The target is a carrier domain-containing protein from Planctomycetota.

Target sequence: MSNQVIDASTILSWLQNRISQELGCTVDEVDFDQPLDLLGLDSVSLLWIAGELAEWLKIEITTSMVFEDTSLPVLSQKTYALYVASNSAT

Starting nanobody, numbered sequentially along the chain: QVQLQESGGGLVQAGGSLRLSCAGSGRSLSVYSMAWFRQAPGKEREFVSSIRWEDGSTVYRDSVKGRFTIARDNAANAVYLQMNSLKPEDTAVYYCAALELDVVRLYWGQGTQVTVSS

Predicted starting complex, target first:
């Protein structure tokens, strides 16, 4: 259920909140500009979060997108691009 | 393609216990990461717990830590959620999910209703 326009900033906010929930801390306590593997999440948690994101946006996310030395802002831009592409295709 | 069938839901008094089961067919669950999600009336589906099949490592949402236990059973091709000290807030439809790791894809069961009365 979504009541809002989805853009890269919306995706980023969702990811920040979801990751902070997983870590048991507030959004302000995490440096989201560092690579994902340095955030303190295990790989399984990251993949579940990516799966939740893929389900929300109705896109396909690969493990390479999650683990290729990327950061949350980069991931949000990549997934937004996929979201836009899926909506413009028939 | 994997099929997931939940069972074990029902009506229970607050403080009680239930054990949910998720049976897999069509493929061994050992190739997936497995999880339980739940959806209460009028709310978004939310993560409850996950287990990585390979090493048995688990994750729990904070509100269920110490009360719920996720477990796997290779021989039965199944995952369980032991729910103790149930609260009315735990009332929801509980879904079993499998995460395919190559392409990050979720497979869902049909859900089982858990109702906790006060």
């Amino acid at each position: 259920m979504s009541n809002q326009v989805i853009d890269a900033s919306t995706i980023l906010s969702w990811l920040q909140n979801r990751i902070s929930q997983e870590l048991g801390c507030t959004v302000d306590e995490v440096d989201f500009d560092q690579p994902l593997d340095l955030l303190g999440l295990d790989s399984v948690s990251l993949l579940w979060i990516a799966g939740e994101l893929a389900e929300w946006l109705k896109i396909e996310i690969t493990t390479s997108m999650v683990f290729e030395d990327t950061s949350l802002p980069v991931l949000s831009q990549k997934t937004y691009a996929l979201y836009v592409a899926s909506n413009s295709a028939t | 393609q994997v099929q997931l069938q939940e069972s074990g839901g029902g009506l229970v008094q607050a403080g009680g216990s239930l054990r949910l089961s998720c049976a897999g067919s069509g493929r061994s669950l050992s190739v997936y990461s497995m999880a339980w999600f739940r959806q209460a009336p009028g709310k978004e589906r939310e993560f409850v717990s996950s287990i990585r099949w390979e090493d048995g490592s688990t994750v729990y949402r904070d509100s269920v830590k110490g009360r719920f236990t996720i477990a796997r059973d290779n021989a039965a091709n199944a995952v369980y959620l032991q729910m103790n000290s149930l609260k009315p807030e735990d009332t929801a439809v509980y879904y079993c999910a499998a995460l395919e790791l190559d392409v990050v894809r979720l497979y869902w069961g049909q859900g089982t209703q858990v109702t906790v009365s006060s």

Every structure and every effect on binding described here comes from computation rather than experiment.

Trial 1. What do S33D and L99M together do to the binder's affinity for the target?

Result: Predicted affinity increases. In CDR1, S33 hydrogen-bonds to and rests against the target's helical residue W48, whereas D33 only grazes it. In CDR3, M99 takes over the leucine's hydrophobic contacts with target L47 and W48. Further along that loop, D102 gains a backbone-to-backbone hydrogen bond with target T63, while V104 loses its packing against target A50, I61 and T62. The new bond may outweigh the losses, but neither swap can be credited alone. This variant becomes the parent sequence, the best so far and the basis for comparison.

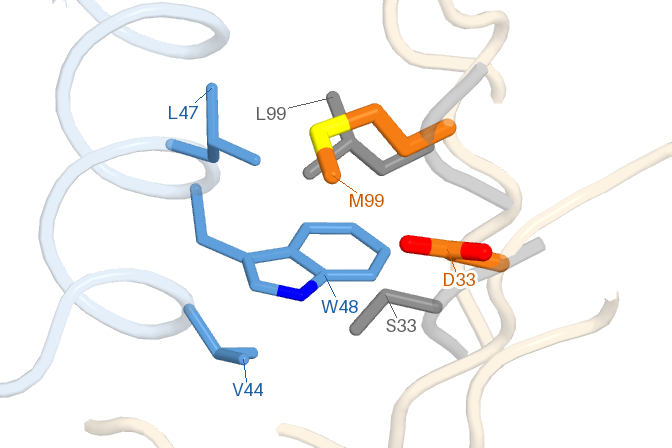
S33D and L99M beside target V44, L47 and W48, with old side chains in gray, new ones in orange and target residues in blue. In every panel, a dashed line is a polar contact in that particular model; only those that persist from model to model count as bonds in the text.

Trial 2. Is the variant with M34V and L106V an upgrade or a downgrade?

Result: A large predicted downgrade. M34 in CDR1 hardly reaches target W48, but L106 in CDR3 lies across W48, G51 and E52 on the target helix. The variant has no reliable modelled placement, so there are no new contacts to inspect. Valine may be too short to cover that surface, or losing the inward-facing methionine may unsettle CDR1. Both swaps are dropped.

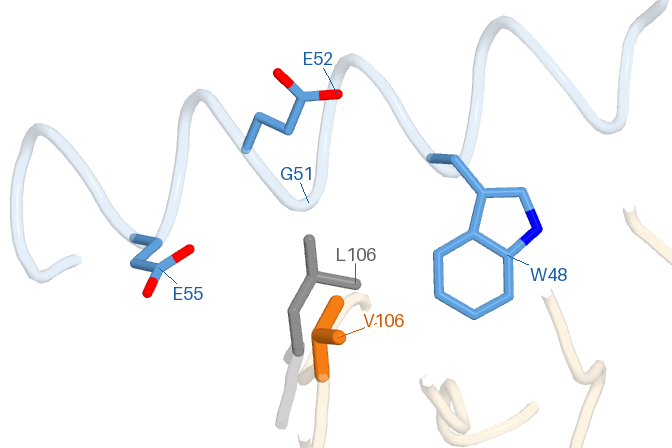
L106V with target W48, G51, E52 and E55.

Trial 3. Should V103I be avoided?

Result: Not necessarily; it is predicted to be neutral. Valine and isoleucine at this CDR3 position both lean against E60 in a target loop, and binder S50 now settles against target W48. The extra methyl group seems to find little to do beside a charged residue. The parent sequence keeps V103.

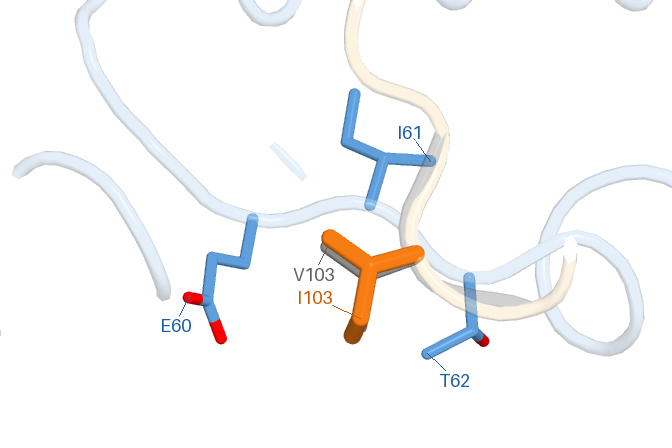
V103I with target E60, I61 and T62.

Trial 4. Can the variant with D102E and L106M out-bind the parent sequence?

Result: No, it falls far short in the prediction. E102 keeps the backbone bond to target T63. M106 still covers target W48 and G51 but loses E52, while binder V104 regains target A50, I61 and T62. A flexible, unbranched methionine may fit the helix less snugly than leucine, though these modest changes do not explain so large a drop. Neither swap is kept.

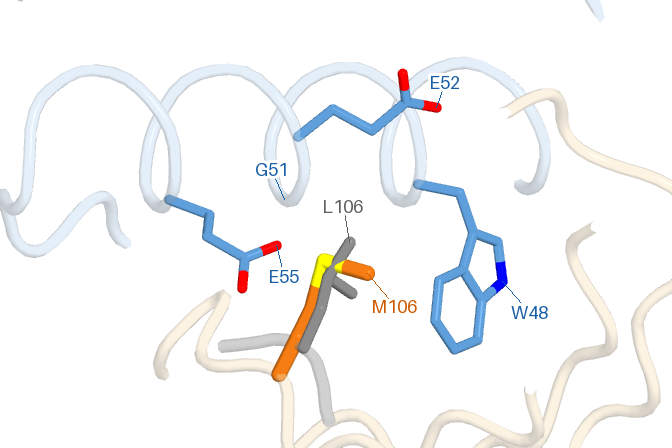
L106M with target W48, G51, E52 and E55.

Trial 5. How does affinity respond to V59P, M99R and D102R?

Result: Predicted affinity decreases. In CDR2, V59 only brushes target D42 and V44, while P59 sits against V44. R99 retains the contacts with target L47 and W48, and R102 keeps the backbone pairing with T63 and adds further hydrogen bonding there. Binder V104 also picks up target A50 and I61. The contacts alone would suggest a gain. One possible cost is holding the charge of R99 against a hydrophobic patch, but the swaps cannot be separated, and all are discarded.

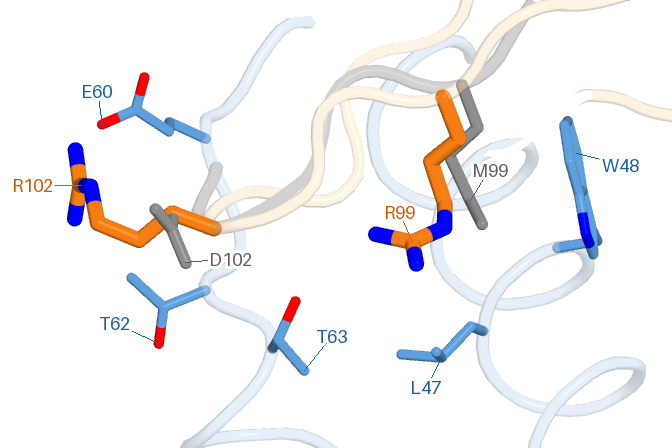
M99R and D102R with target L47, W48, E60, T62 and T63.

Trial 6. Do V59S and L106K amount to an upgrade or a downgrade?

Result: A steep downgrade, as computed. The swaps replace a marginal contact with target D42 and V44 and a substantial one with W48, G51 and E52, and the model no longer settles on a trustworthy complex. Lysine might seem a good partner for target E52, but position 106 also has an indole ring to cover, which probably suits a branched hydrocarbon better. V59S may contribute too. The parent sequence stands.

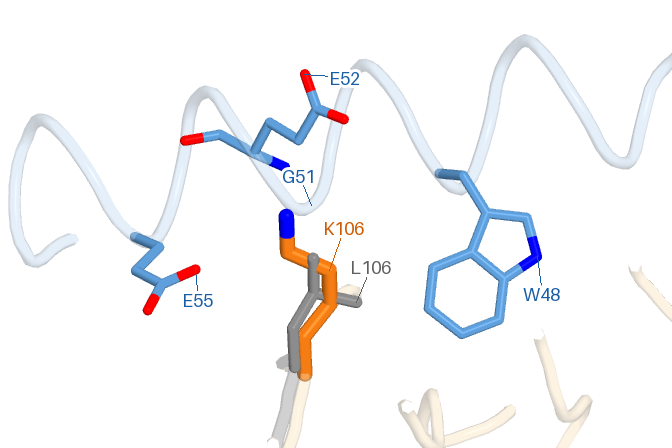
L106K with target W48, G51, E52 and E55.

Trial 7. Is V104N a swap to avoid?

Result: Yes, predicted binding drops sharply. In the parent sequence, the backbone of V104 in CDR3 hydrogen-bonds to that of target I61. With asparagine the binder docks differently, that bond is gone, and N104 lies against target W48 and G51. A polar amide is probably a poor match for the nonpolar surroundings of target I61, so even a backbone bond can depend on the side chain. The swap is rejected.

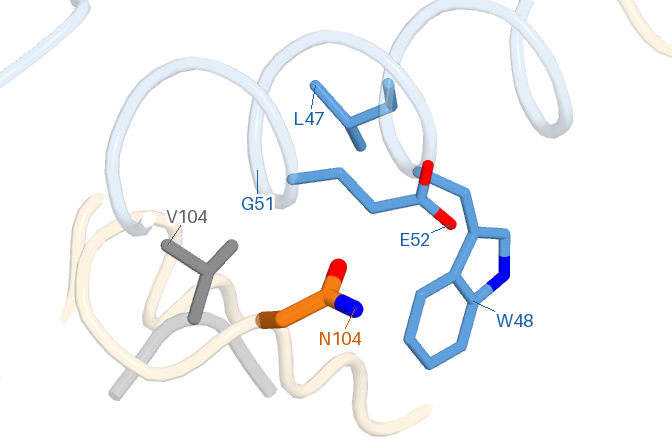
V104N with target L47, W48, G51 and E52, the old binder laid onto the new pose.

Trial 8. Can V104I combined with L106E beat the parent sequence?

Result: No, it is predicted to fall short. The binder again shifts on the target. I104 lacks the backbone bond to target I61 and moves onto W48, G51 and E52, the surface L106 used to cover, while E106 retains only W48. Repulsion between the new glutamate and target E52 could drive the rearrangement, although this trial alone cannot assign the blame. The pair is not carried forward.

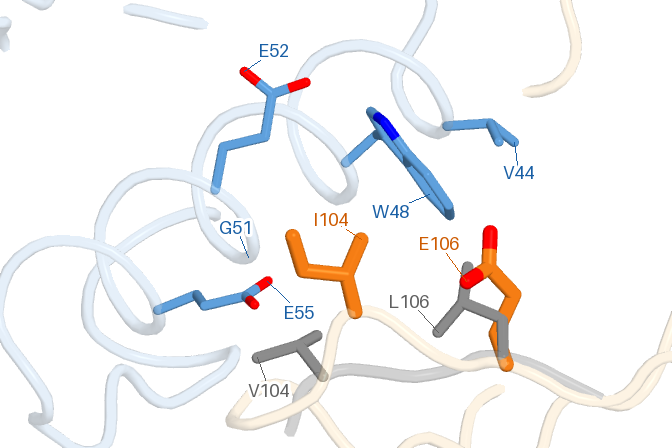
V104I and L106E with target V44, W48, G51, E52 and E55, the old binder laid onto the new pose.

Trial 9. What is the effect of R105D on affinity?

Result: Computed affinity decreases. R105 in CDR3 forms a salt bridge with target E60. D105 makes no lasting contact, and the binder adopts a different orientation. Reversing the charge turns attraction into potential repulsion, a likely reason for the loss on this acidic part of the target. R105 stays.

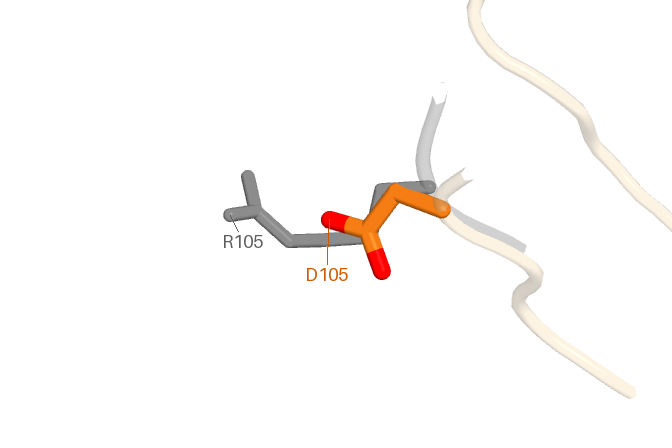
R105D, with the old binder laid onto the new pose and no target residue close enough to be drawn.

Trial 10. Is the variant with S50R and L106F an upgrade or a downgrade?

Result: A major downgrade in the prediction. Binder S50 in CDR2 sits at the edge of contact with target V44 and W48, and L106 covers W48, G51 and E52. With both enlarged, no dependable binding arrangement emerges. A long arginine or a rigid phenyl ring could crowd target W48, but without a structure that remains a guess. Both swaps are left behind.

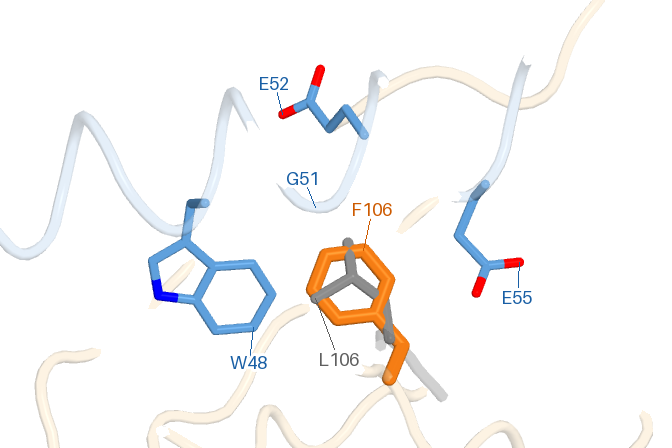
L106F with target W48, G51, E52 and E55.

Trial 11. Should V104I on its own be avoided?

Result: No, it boosts predicted binding. I104 preserves the backbone bond to target I61 and adds packing against I61 and T62, while binder L106 now reaches target E55. A slightly larger hydrophobic side chain appears to fill space that valine leaves open. This also points to L106E as the harmful swap in trial 8. V104I joins the parent sequence.

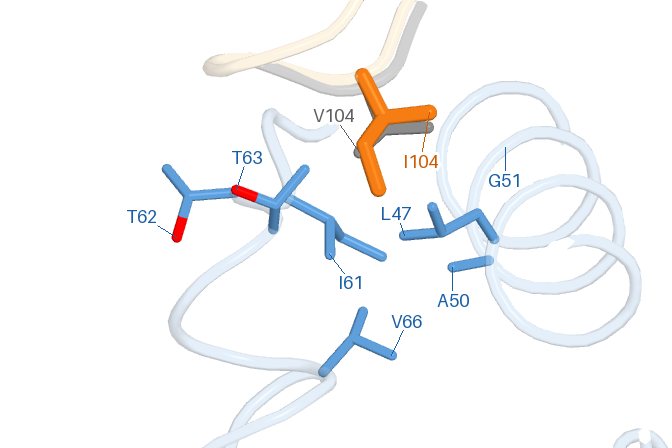
V104I with target L47, A50, G51, I61, T62, T63 and V66.

Trial 12. Can the variant with W53G, I104L and L106I out-bind the parent sequence?

Result: Yes, it is predicted to. Position 53 in CDR2 has no persistent target contact as either tryptophan or glycine. L104 keeps its backbone bond and packing with target I61, and trades T62 for L47, A50 and G51 on the helix. I106 holds target W48, G51 and E52 but lets go of E55, and binder V59 closes in on target V44. Leucine branches further from the backbone than isoleucine, which may help it reach the hollow beside the small target residues A50 and G51. No swap is isolated here, and all three enter the parent sequence.

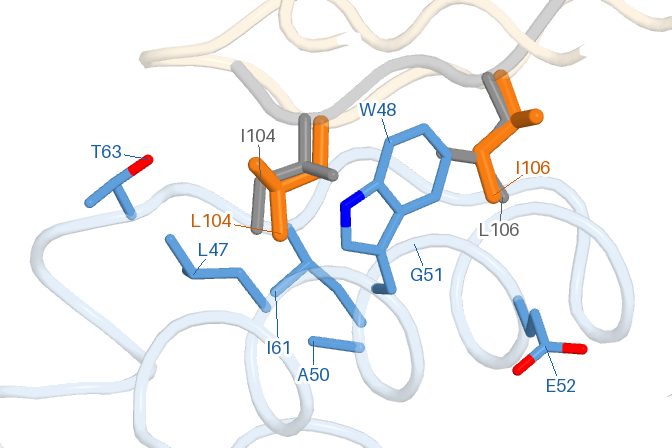
I104L and L106I with target L47, W48, A50, G51, E52, I61 and T63.

Trial 13. What do D33W and V103D do to affinity?

Result: Predicted affinity decreases greatly. W33 reaches target V44 and L47, where D33 only skimmed W48, and binder S50 gains a hydrogen bond to W48. D103 still lies against target E60, but now places one negative charge beside another. Binder R52 loses target V44, and D102 loses its hydrogen bonding to T63. Repulsion may pry CDR3 out of place, and the bulky tryptophan may displace R52. Neither swap is retained.

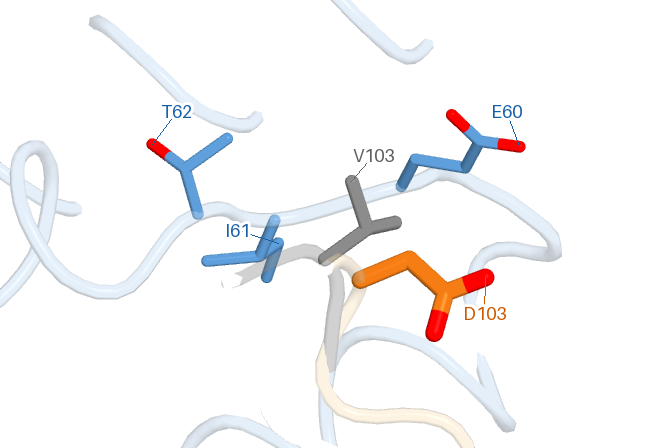
V103D with target E60, I61 and T62.

Trial 14. Is A35W an upgrade or a downgrade?

Result: A severe predicted downgrade. The small CDR1 residue A35 sits directly against target W48, and with tryptophan there the binder finds no credible placement. Alanine probably forms the floor of a pocket that receives the target's indole ring, so a large side chain would fill the very space the target needs. A35 stays.

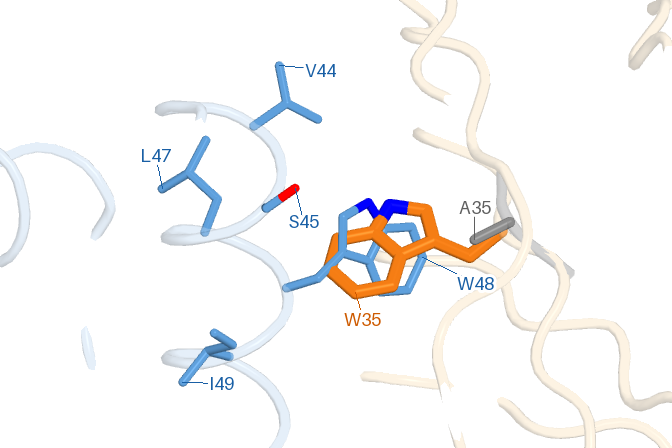
A35W with target V44, S45, L47, W48 and I49, the variant laid onto the earlier design's pose.

Trial 15. Should L101I be avoided?

Result: Yes, modelled binding drops. L101 in CDR3 has only a glancing contact with target T63. I101 hydrogen-bonds to T63 through its backbone, but D102 gives up a similar bond while keeping its backbone-to-backbone pairing. Binder L104 exchanges target G51 for T62, and framework F47 meets target W48. Branching next to the backbone may nudge the loop into a poorer fit, though these trades give no clear explanation. The parent sequence keeps L101.

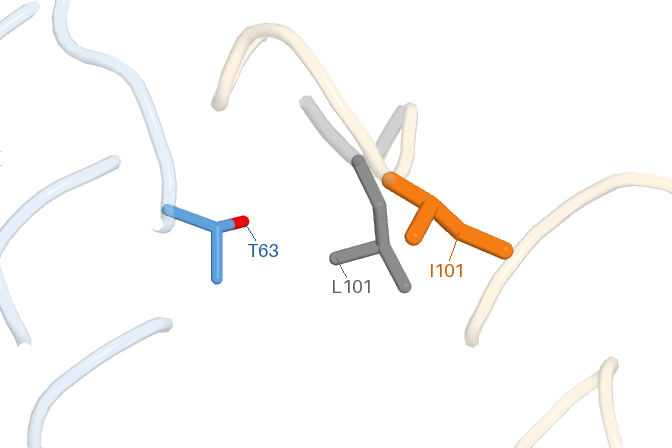
L101I with target T63.

Trial 16. Can A97G, L101Y and D102P together beat the parent sequence?

Result: No, the prediction puts them behind it. At the base of CDR3, removing the methyl group of A97 leaves little contact with target W48. Y101 gains packing against target L47 and T63. P102 keeps the backbone pairing with T63 but loses the additional hydrogen bonding, and binder R52 slips off target V44. A looser pocket around W48 and a stiffer loop could each outweigh what the tyrosine adds. None of the swaps is adopted.

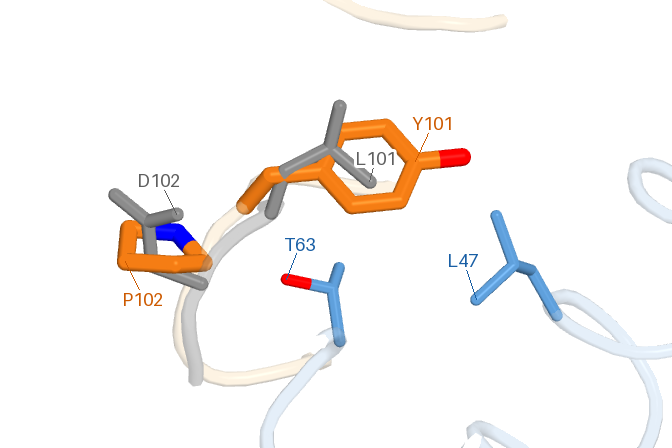
L101Y and D102P with target L47 and T63.

Trial 17. What effect does D33I have on affinity?

Result: No discernible effect is predicted. I33 rests against target W48, which the aspartate hardly reached. Binder F47 and S50 also engage W48, by packing and hydrogen bonding respectively, and framework W108 meets target E55. The contacts do not show why these additions bring no benefit. D33 remains.

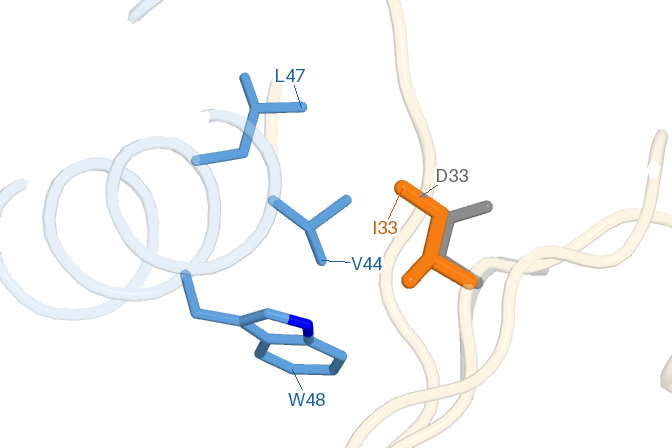
D33I with target V44, L47 and W48.

The best design overall is the one from trial 12. It differs from the start by S33D, W53G, L99M, V104L and L106I, and is predicted to bind far better, with a confidently modelled interface.

Final sequence: QVQLQESGGGLVQAGGSLRLSCAGSGRSLSVYDMAWFRQAPGKEREFVSSIRGEDGSTVYRDSVKGRFTIARDNAANAVYLQMNSLKPEDTAVYYCAAMELDVLRIYWGQGTQVTVSS

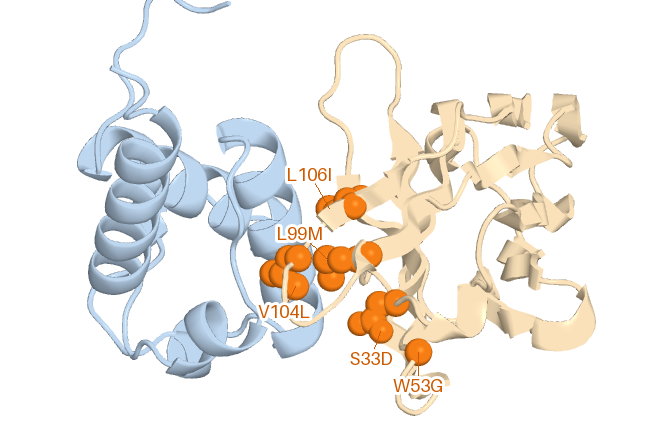
The final complex, with the target in pale blue, the binder in pale orange and the side chains that differ from the start as orange spheres.

For this target, the predictions favor a binder that cradles W48. Binder A35, F37, S50, A97, M99 and I106 surround that ring, with M99 also covering target L47. Position 35 should stay small, and keeping A97 and S50 is the cautious choice. Position 106 does best with leucine or isoleucine. Every variant with valine, methionine, phenylalanine or a charge there fares worse, although each also carries another swap.

The predictions also favor CDR3 running along target residues 60 to 63, with backbone bonds from binder 102 to T63 and from binder 104 to I61. Position 104 wants a hydrophobic side chain: isoleucine improves on valine, leucine features in the best design, and asparagine does badly. Valine or isoleucine serves at 103, and leucine is preferred to isoleucine at 101.

At the edges, binder R52 and V59 cover target V44, while framework R45 forms a salt bridge and W108 a hydrogen bond with target E55. Arginine is favored over aspartate at 105, even though its salt bridge to target E60 is not among the final contacts. The main things to avoid are bulk in the pocket for W48, a polar side chain at 104, and negative charge at 103, 105 or 106, close to the target's glutamates.